# Antibody contacts on an actinomycete carrier domain

The target is a carrier domain-containing protein from Actinomycetes, and the sequence used here may be just one domain of it.

Target sequence: MNAHDIVDIFRRILETNDIDVDSDFFQLGGDSLTATRILSAVARRTGTELTFDDFMAAPTPGSLSEKLAVVAV

The binder is an antibody Fv with a heavy and a light chain.

Starting design: VH: QVQLQQSGTELMRPGASVKISCKAFGYTSTYYRMNWMKQRPGQGLDWIGYIAFHSGKVTNNRKFKGKATLTVDRSSSTAYMELSSLTSEDSAVYYCARTEGPFTGFDYWGQGTLVTVSA VL: DIVLTQSPTYLAVSLGQRATISCRASESVDRFGYHLLHWYQQKPGQPPKLLIYRASNLASGIPARFSGSGSRTDFTLTINPVETDDVATYYCQQSKGLPLTFGSGTKLEIK

Here is the predicted structure of the unmutated complex.
């Protein structure tokens, strides 16, 4: 799963197309429900279950894609 | 290890513009933000803004909108800040600092660039 | 803007004693149970150095005699025991809201 795949997940769950690989979940007005939904969508597509702490340390599609590449191996 | 090296001291006249640089060395992700801070002598720190290194998207403190212009050159791993229409109020040390987001704080700082504006 | 008020402005502590520095935010800097408040040390002629991130987490390479605590609006940096190398100005910084803001600073001296 690359950064652009995660952008698509962010756009669907946060209900806006104004998202790129550097868009910050916090600045987009994300909450614990939308964070849970993003992580669930990632797990369904990759089989990788990231923690909430993992996401908060990498809260952009770009940084999250790099986190996934490390954990998935 | 990540290191940030800034350009040298600038002695400027009022009304001029100055462009200072911050070059990143070491293993770095392209998915980080370069932040800029202003510190006048003996005073605290003001956050100017950040630029997302990958996309070039800028978020400015409105206090510095129209004063500071942030850019990046990804090929040279260098961030730039241009200060326009300089006045004595712009005399300060300017720092670049890196963070990935709000979760980690500023763990890498440049050495600072002194800008002095005198008549 | 979230205003960070540090106290005291100046702090003199004997070698080997405990130093306590306070940072109060004008509104909560918590989000999702995380305390988005960080501490820095700055010596003259040097950039700030990260000491503590997210209120209580020790930054890499920082001695364990530095510690942090607090939540929401009230935060504390503790140095115990104070050593001569700790003479510096200390800043808190919040990353909950934009613009990012710093406290006014606390200057630590050895008496």
């Amino acid at each position: 799963m690359n950064a652009h795949d995660i952008v698509d997940i962010f756009r669907r769950i946060l209900e806006t197309n104004d998202i790129d690989v550097d868009s910050d979940f916090f600045q987009l007005g994300g909450d614990s429900l939308t964070a849970t939904r993003i992580l669930s969508a990632v797990a369904r597509r990759t089989g990788t279950e990231l923690t909430f702490d993992d996401f908060m340390a990498a809260p952009t599609p770009g940084s999250l894609s790099e986190k996934l590449a490390v954990v998935a191996v | 290890q990540v290191q940030l090296q800034q350009s040298g001291t600038e002695l400027m006249r009022p009304g001029a513009s100055v462009k200072i640089s911050c070059k990143a060395f070491g293993y770095t992700s392209t998915y980080y933000r370069m932040n800029w801070m202003k510190q006048r002598p003996g005073q605290g720190l003001d956050w100017i803004g950040y630029i997302a290194f990958h996309s070039g998207k800028v978020t400015n403190n409105r206090k510095f909108k129209g004063k500071a212009t942030l850019t990046v050159d990804r090929s040279s791993s260098t961030a730039y800040m241009e200060l326009s229409s300089l006045t004595s109020e712009d005399s300060a040390v300017y720092y670049c600092a890196r963070t990935e987001g709000p979760f980690t704080g500023f763990d890498y700082w440049g050495q600072g660039t002194l800008v002095t504006v005198s008549a | 803007d979230i205003v960070l008020t540090q106290s005291p402005t100046y702090l003199a502590v004997s070698l080997g004693q405990r130093a306590t520095i306070s940072c109060r935010a004008s509104e909560s800097v918590d989000r999702f149970g995380y305390h988005l408040l960080h501490w820095y040390q700055q010596k003259p002629g040097q950039p700030p150095k990260l000491l503590i991130y997210r209120a209580s987490n020790l930054a890499s390479g920082i001695p364990a005699r530095f510690s942090g605590s607090g939540s929401r609006t009230d935060f504390t940096l503790t140095i115990n025991p104070v050593e001569t190398d700790d003479v510096a100005t200390y800043y808190c910084q919040q990353s909950k809201g934009l613009p990012l803001t710093f406290g006014s600073g606390t200057k630590l001296e050895i008496k």

Residues are numbered sequentially along each chain, without an antibody numbering scheme. Binder residues are marked heavy or light, and all others belong to the target. Every structure and outcome here is computational, judged from a predicted interface and never assayed.

The site had two contrasting parts. In the starting model, the heavy chain met a polar stretch containing target D20, D22, D24 and Q27. Light CDR-L1 and heavy CDR-H3 met a hydrophobic patch formed by target F26, F52 and M56, with D53 at its edge. Each variant was compared with the parent, meaning the best design up to that point.

## 1. Heavy F103L + light F32Y + light L98T

Through these three mutations, predicted affinity fell sharply. In the parent, heavy F103 packed on target M56, light L98 on Q27, and light F32 on F26, D31, S32, F52 and M56. The variant had no reliable pose, so its new contacts could not be read. With three packing residues altered together, none could be singled out, and the starting design remained the parent.

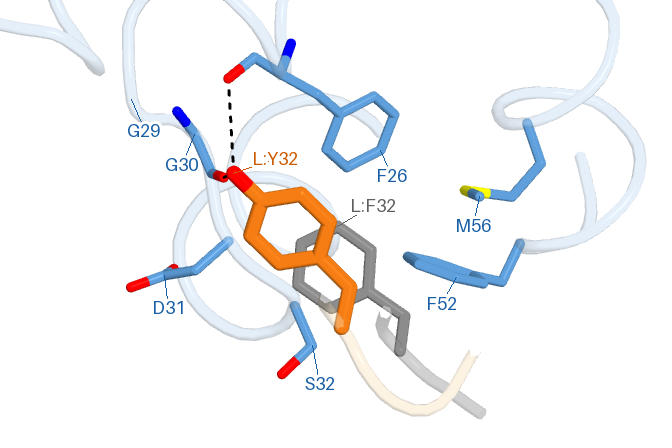
Light F32Y near target F26, F52 and M56, with the old side chain gray, the new one orange and target residues blue. Throughout, dashed lines are the polar contacts of just the one model drawn; the description keeps to bonds found in a majority of the models.

## 2. Heavy H54R + heavy F103L + light F32Y

This variant's predicted affinity was far below the parent's. Heavy H54 had rested against target V21, and arginine replaced its compact ring with a long, charged chain. The other two mutations again altered residues on the hydrophobic patch. The model could not place the binder with confidence, leaving the cause open.

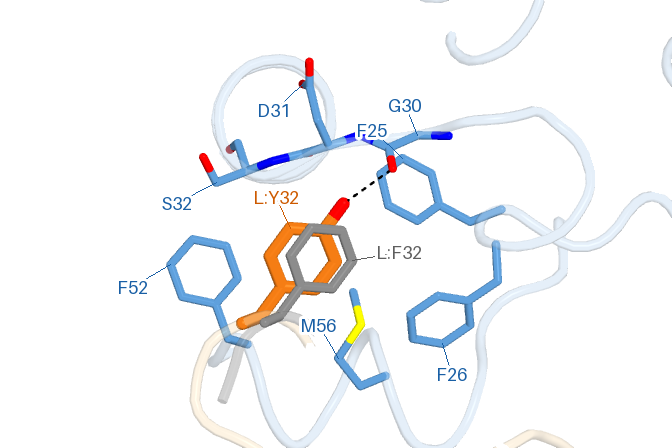
Light F32Y beside target F25, F26, F52 and M56.

## 3. Heavy H54R + heavy V58T + light F32Y

Within the binder, these changes decreased predicted affinity. Heavy V58 had made no stable target contact, and threonine is a polar residue of similar shape. Heavy H54 and light F32 had both touched the target, making them more obvious suspects, but no dependable pose was available to check this.

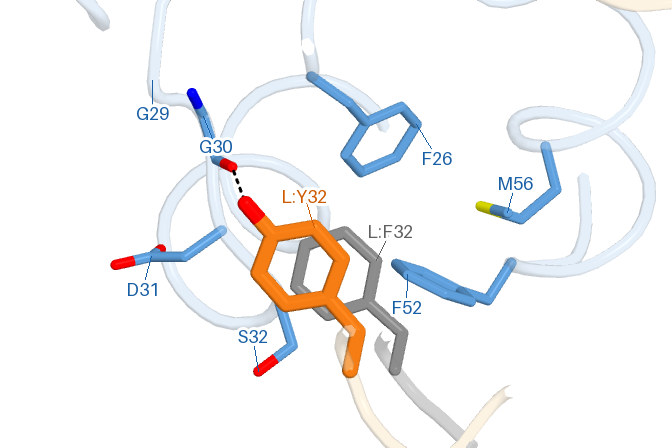
Light F32Y with target F26, G30, D31 and F52.

## 4. Heavy F103L + light F32Y

With this pair, predicted affinity fell. Both phenylalanines had packed on target M56. Leucine keeps the hydrophobic character without the ring, whereas tyrosine keeps the ring and adds a hydroxyl that needs room and a hydrogen-bond partner. The pose was uncertain, but the loss evidently did not require the additional mutation in variant 1 or 2.

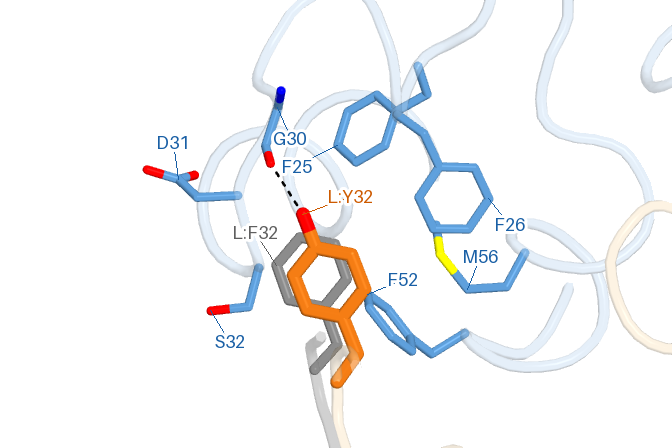
Light F32Y near target F26, S32, F52 and M56.

## 5. Heavy H54L + heavy P102I + light R31P

The variant was predicted to bind more weakly than the parent. Heavy H54 had packed on target V21, and heavy P102 and light R31 on F26. Light R31 had also hydrogen-bonded to the backbone of F26 and G30, which a proline side chain cannot do. Removing one proline and adding another may have reshaped two loops as well, although no reliable pose emerged.

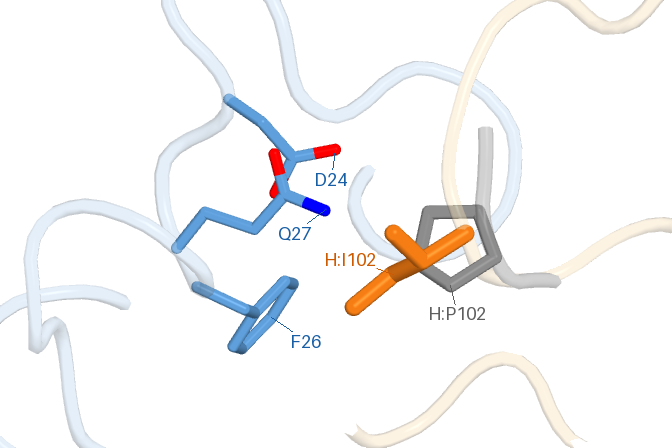
Heavy P102I beside target D24, F26 and Q27.

## 6. Heavy Y31V + heavy Y50R + heavy S55D

These changes greatly decreased predicted affinity. Heavy Y31 had spanned target V21, G62 and E66, heavy Y50 had hydrogen-bonded to Q27, and heavy S55 to D22. Valine offers much less surface than tyrosine, and an aspartate next to D22 would be expected to repel it. Both explanations are inferences, since the variant's placement was unresolved.

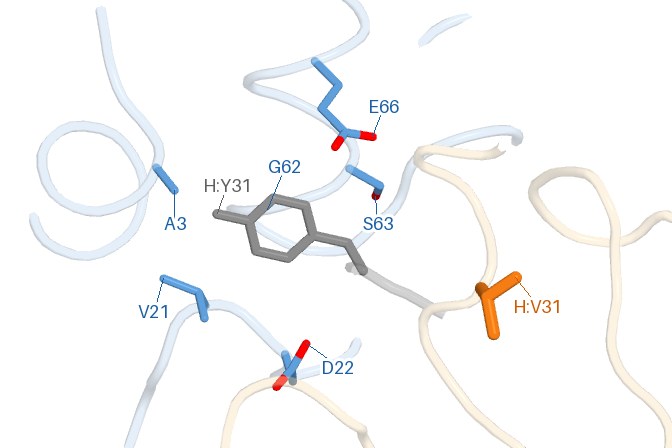
Heavy Y31V, with the variant laid onto the parent's pose, near target V21, G62, S63 and E66.

## 7. Heavy R33Y + heavy H54R + heavy F106L

With these mutations in place, modelled affinity dropped. Heavy R33 had formed a salt bridge with target D24, which neutral tyrosine cannot reproduce, though it can donate a hydrogen bond. Heavy H54 had touched V21, while heavy F106 had no consistent target contact. Without a trustworthy pose, their effects could not be separated.

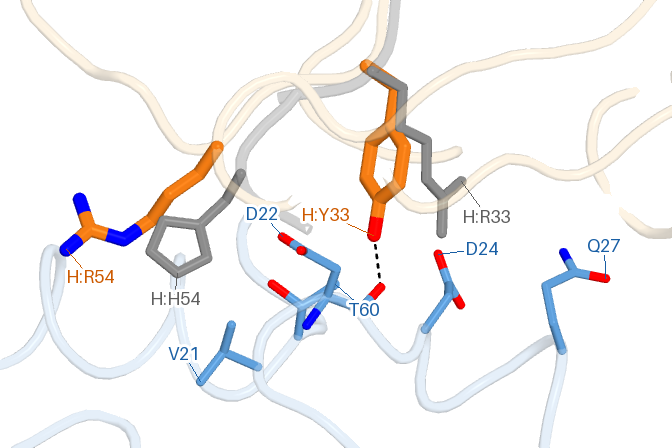
Heavy R33Y and heavy H54R with target V21, D22 and D24.

## 8. Heavy Y50A + light F32Q + light Y34L

Predicted affinity decreased relative to the parent. Three aromatic rings were removed together. Heavy Y50 had hydrogen-bonded to target Q27, and light Y34 to D53, bonds that alanine and leucine side chains cannot make. Glutamine at light 32 put a polar group where a ring had covered F26, F52 and M56. Lost packing and hydrogen bonds plausibly contributed, but the pose was uncertain.

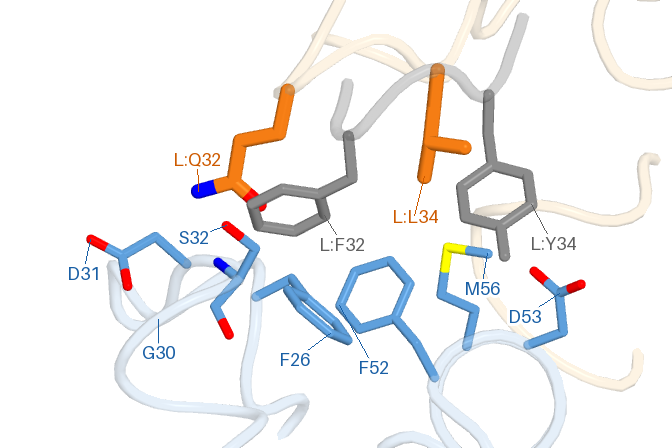
Light F32Q and light Y34L near target F26, F52, D53 and M56.

## 9. Heavy S55H + light F32Y

The two changes lowered predicted affinity by a large margin. Heavy S55 had bonded to target D22 through both its backbone and its side chain. A bulky histidine might not allow that close approach, and light F32Y altered the other side of the interface at the same time. No confident placement was found to distinguish the two.

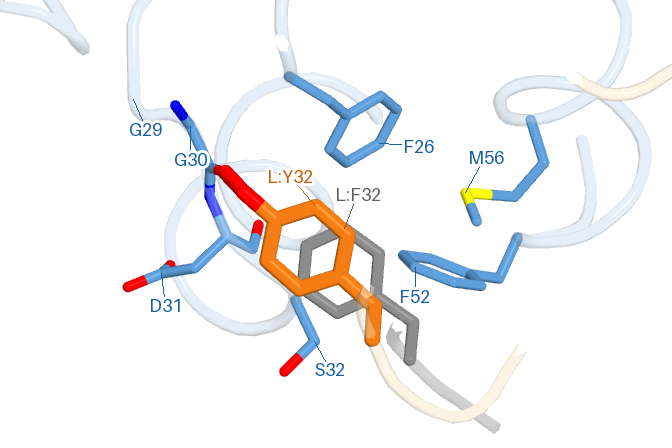
Light F32Y with target F26, G30, S32 and M56.

## 10. Heavy H54R + light F32Y

Through this pair, computed affinity fell. The parent's contacts at these positions were with target V21 and the hydrophobic patch, and the variant's could not be established. The decline resembled that of variant 3, suggesting that heavy V58T had mattered little there. The starting design was still the parent.

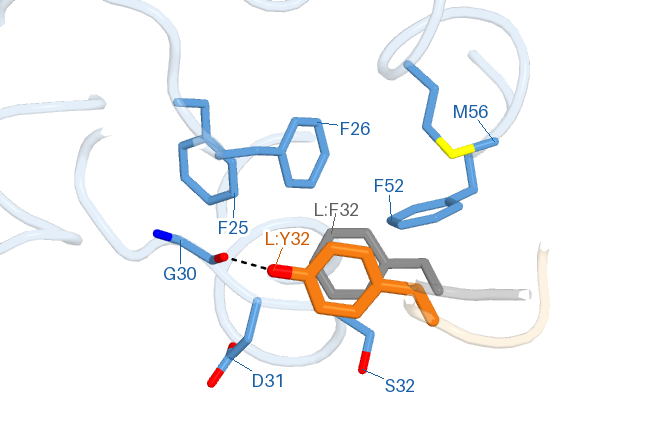
Light F32Y beside target F25, F26, D31 and F52.

## 11. Heavy G101S + light L98T

This variant's predicted affinity increased relative to the parent. Heavy G101 had made no lasting contact, whereas serine hydrogen-bonded to the backbone of target M56 and packed on A57 and P59. Heavy T104 also gained a contact with A57. Light T98, meanwhile, gave up the leucine's packing on Q27.

A small polar side chain can reach exposed backbone without much crowding, so the serine is the likelier source of the gain, though it was not tested alone. Both mutations were carried forward in the new parent.

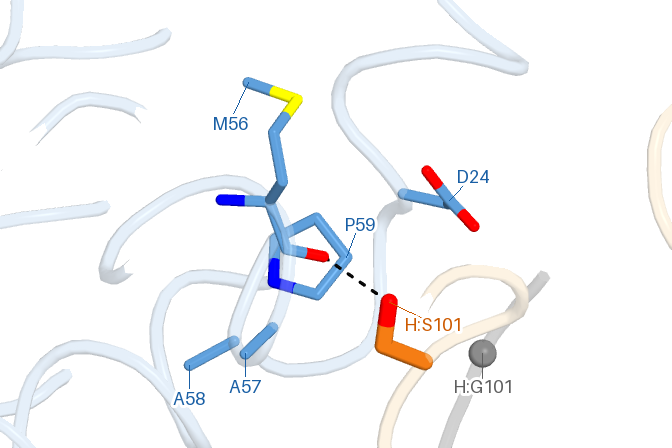
Heavy G101S near target M56, A57 and P59.

## 12. Heavy R33Y + heavy F106L + light F32Y

These changes sharply reduced predicted affinity. In the new parent, heavy R33 still paired with target D24, light F32 packed on F26, G30, D31 and F52, and heavy F106 had no stable contact. The variant lacked a reliable pose, so the contacts did not explain the loss. It was not kept.

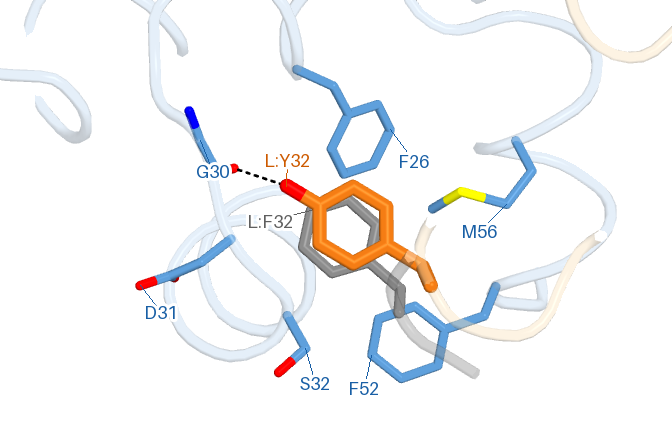
Light F32Y with target F26, G30, D31 and F52.

## 13. Heavy R33Y + heavy A52Q + heavy F103L

Through these three mutations, predicted affinity rose greatly. Heavy Y33 replaced the salt bridge to target D24 with a hydrogen bond. Heavy Q52 kept the alanine's packing on D22 and used its longer, polar side chain to bond to that residue's backbone. Heavy L103 retained F26 and M56 and also reached A57, perhaps because a branched side chain fitted there better than a flat ring. Heavy H54's packing on V21 and heavy T104's on A57 were lost.

All three were carried forward, and none can take sole credit. Heavy R33Y and heavy F103L had both appeared in weaker variants, a reminder that a combination's outcome does not judge each member.

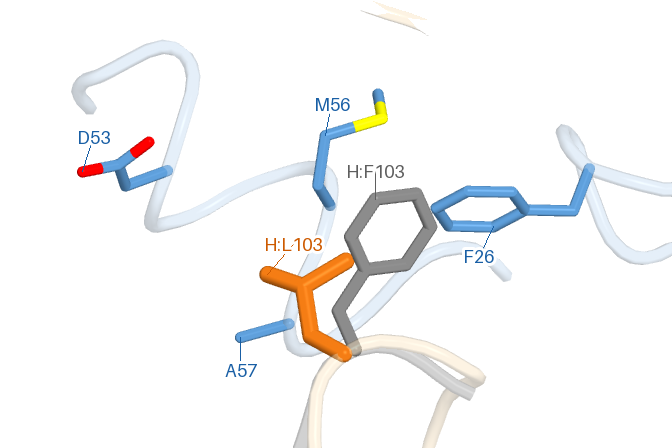
Heavy F103L beside target F26, M56 and A57.

## 14. Heavy H54R + heavy S55T + light F32Y

Predicted affinity decreased relative to the new parent. Heavy H54 had only grazed target V21 and D22, and arginine formed a salt bridge with D22. However, heavy T55 merely packed on D22, losing both of the serine's hydrogen bonds. Light Y32 bonded to the backbone of G30 but lost the phenylalanine's packing on F25 and M56.

Heavy Q52 also lost its packing on D22, heavy L103 its contact with A57, and light R31 its bond to the F26 backbone. The new polar contacts apparently did not compensate.

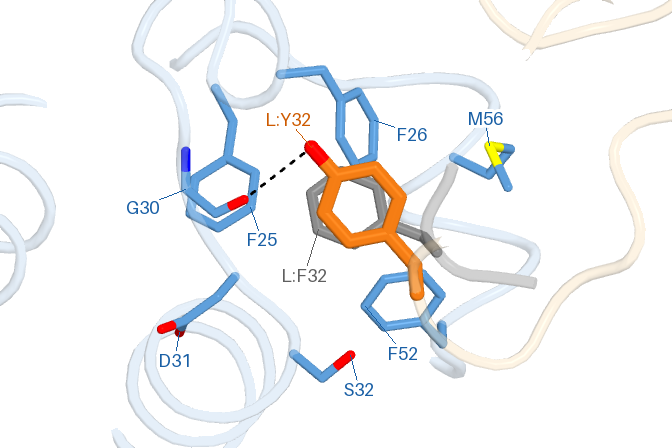
Light F32Y near target F25, F26, G30 and M56.

## 15. Heavy S55T + light F32Y

This pair greatly decreased predicted affinity. Each mutation added just one small group, a methyl near target D22 and a hydroxyl near the hydrophobic patch, yet no dependable pose remained. The loss exceeded that of variant 14, so heavy H54R seemed to soften it in this setting, possibly by supplying another link to D22.

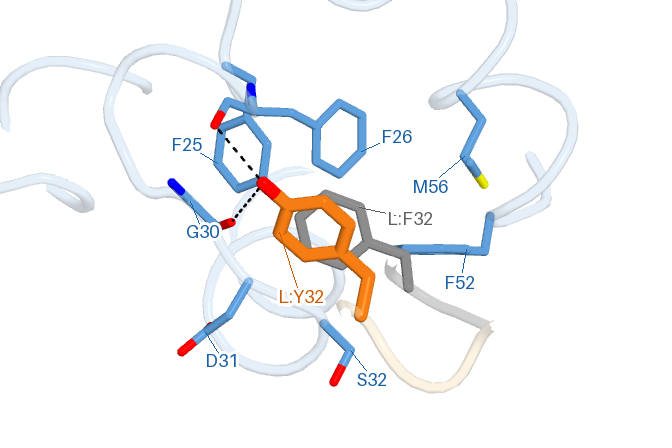
Light F32Y with target F25, F26, F52 and M56.

## 16. Heavy H54R + light L36F

With these mutations, predicted affinity fell steeply. Heavy R54 again formed a salt bridge with target D22. Light F36 packed on F26, which the leucine had only brushed, and light F32 gained a contact with S32. Yet heavy S55, although unmutated, lost both bonds to D22, and heavy L103 lost F26. Each new side chain may have displaced an existing partner of the same target residue.

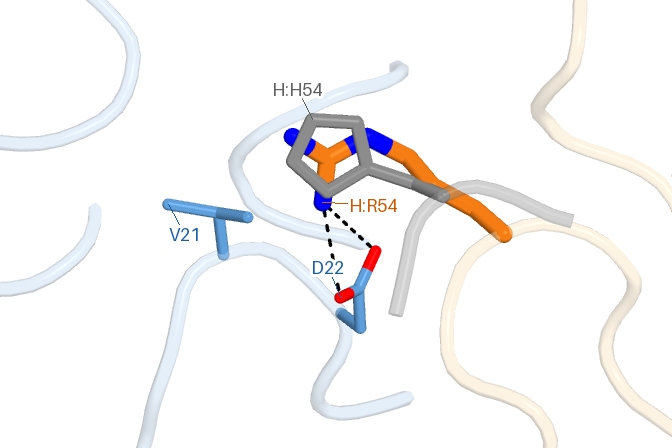
Heavy H54R beside target V21 and D22.

## 17. Heavy H54R + light S95N

The variant's predicted affinity was far lower than the parent's. Neither residue at light 95 made a steady target contact. Heavy R54 paired with target D22, and heavy S55 once more lost both hydrogen bonds, while heavy P102 lost F26. New contacts from heavy E100 to A57 and from light R54 to D53 did not offset this. The repeated pattern suggests that arginine at heavy 54 competed with the serine for D22.

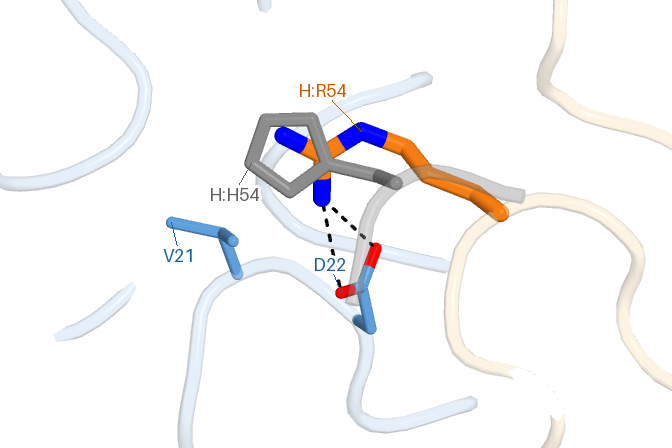
Heavy H54R with target V21 and D22.

## 18. Heavy Q52S + heavy H54R + heavy S55T

Within the binder, these changes caused a large drop in predicted affinity. All three lay in the loop facing target D22. Serine may be too short to make heavy Q52's bond to the D22 backbone, and threonine had not reproduced heavy S55's bonds in variant 14. The pose was unresolved, so this explanation remains tentative.

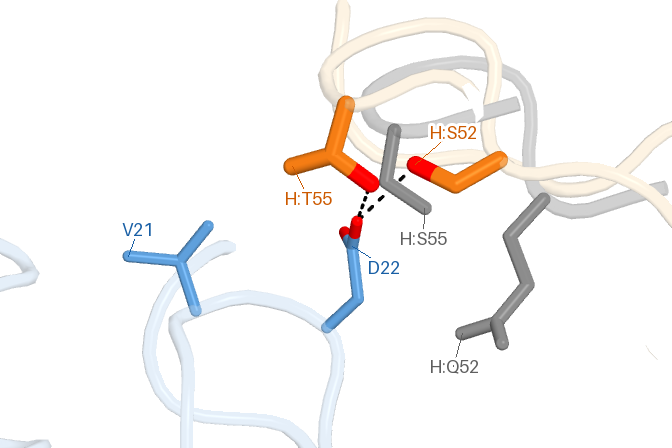
Heavy S55T and heavy Q52S near target V21 and D22.

## The best design

Variant 13 was the best overall, with a confidently modelled interface and much higher predicted affinity than the starting design. It carried heavy R33Y + heavy A52Q + heavy G101S + heavy F103L + light L98T.

Final design: VH: QVQLQQSGTELMRPGASVKISCKAFGYTSTYYYMNWMKQRPGQGLDWIGYIQFHSGKVTNNRKFKGKATLTVDRSSSTAYMELSSLTSEDSAVYYCARTESPLTGFDYWGQGTLVTVSA VL: DIVLTQSPTYLAVSLGQRATISCRASESVDRFGYHLLHWYQQKPGQPPKLLIYRASNLASGIPARFSGSGSRTDFTLTINPVETDDVATYYCQQSKGTPLTFGSGTKLEIK

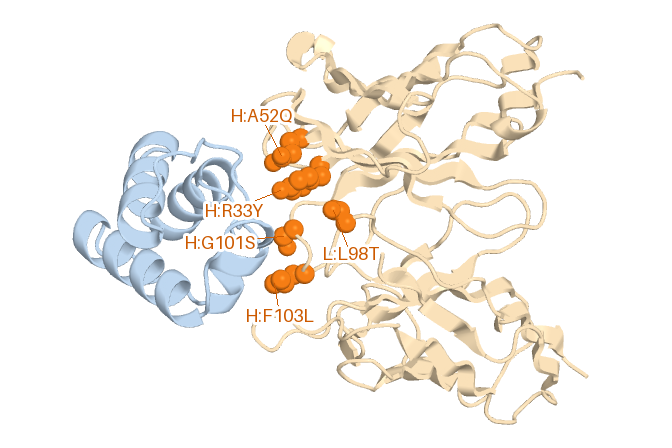
The whole final complex, with the target pale blue, the binder pale orange and side chains that differ from the start as orange spheres.

## What this target wants from a binder

Along the acidic stretch, the predictions favored well-placed neutral hydrogen-bonding groups: heavy Q52 and heavy S55 at target D22, heavy Y33 at D24 and heavy Y50 at Q27. Heavy K57 supplied a salt bridge to D20. Nearby, heavy Y31 covered V21, G62, S63 and E66, and heavy S29 bonded to E66.

On the patch around target F26, F52 and M56, they favored nonpolar packing from light F32, heavy P102 and heavy L103. Polar groups secured its edges, with light Y34 at D53, light R31 at the backbone of F26 and G30, and a small serine at heavy 101 reaching the M56 backbone.

The predictions disfavored every combination that replaced light F32 or heavy S55, or put arginine at heavy 54, although none of these mutations was tested alone. They argue for keeping the ring at light 32 nonpolar, keeping heavy 55 small and uncharged, and avoiding a new salt bridge to target D22 that costs the hydrogen bonds already there.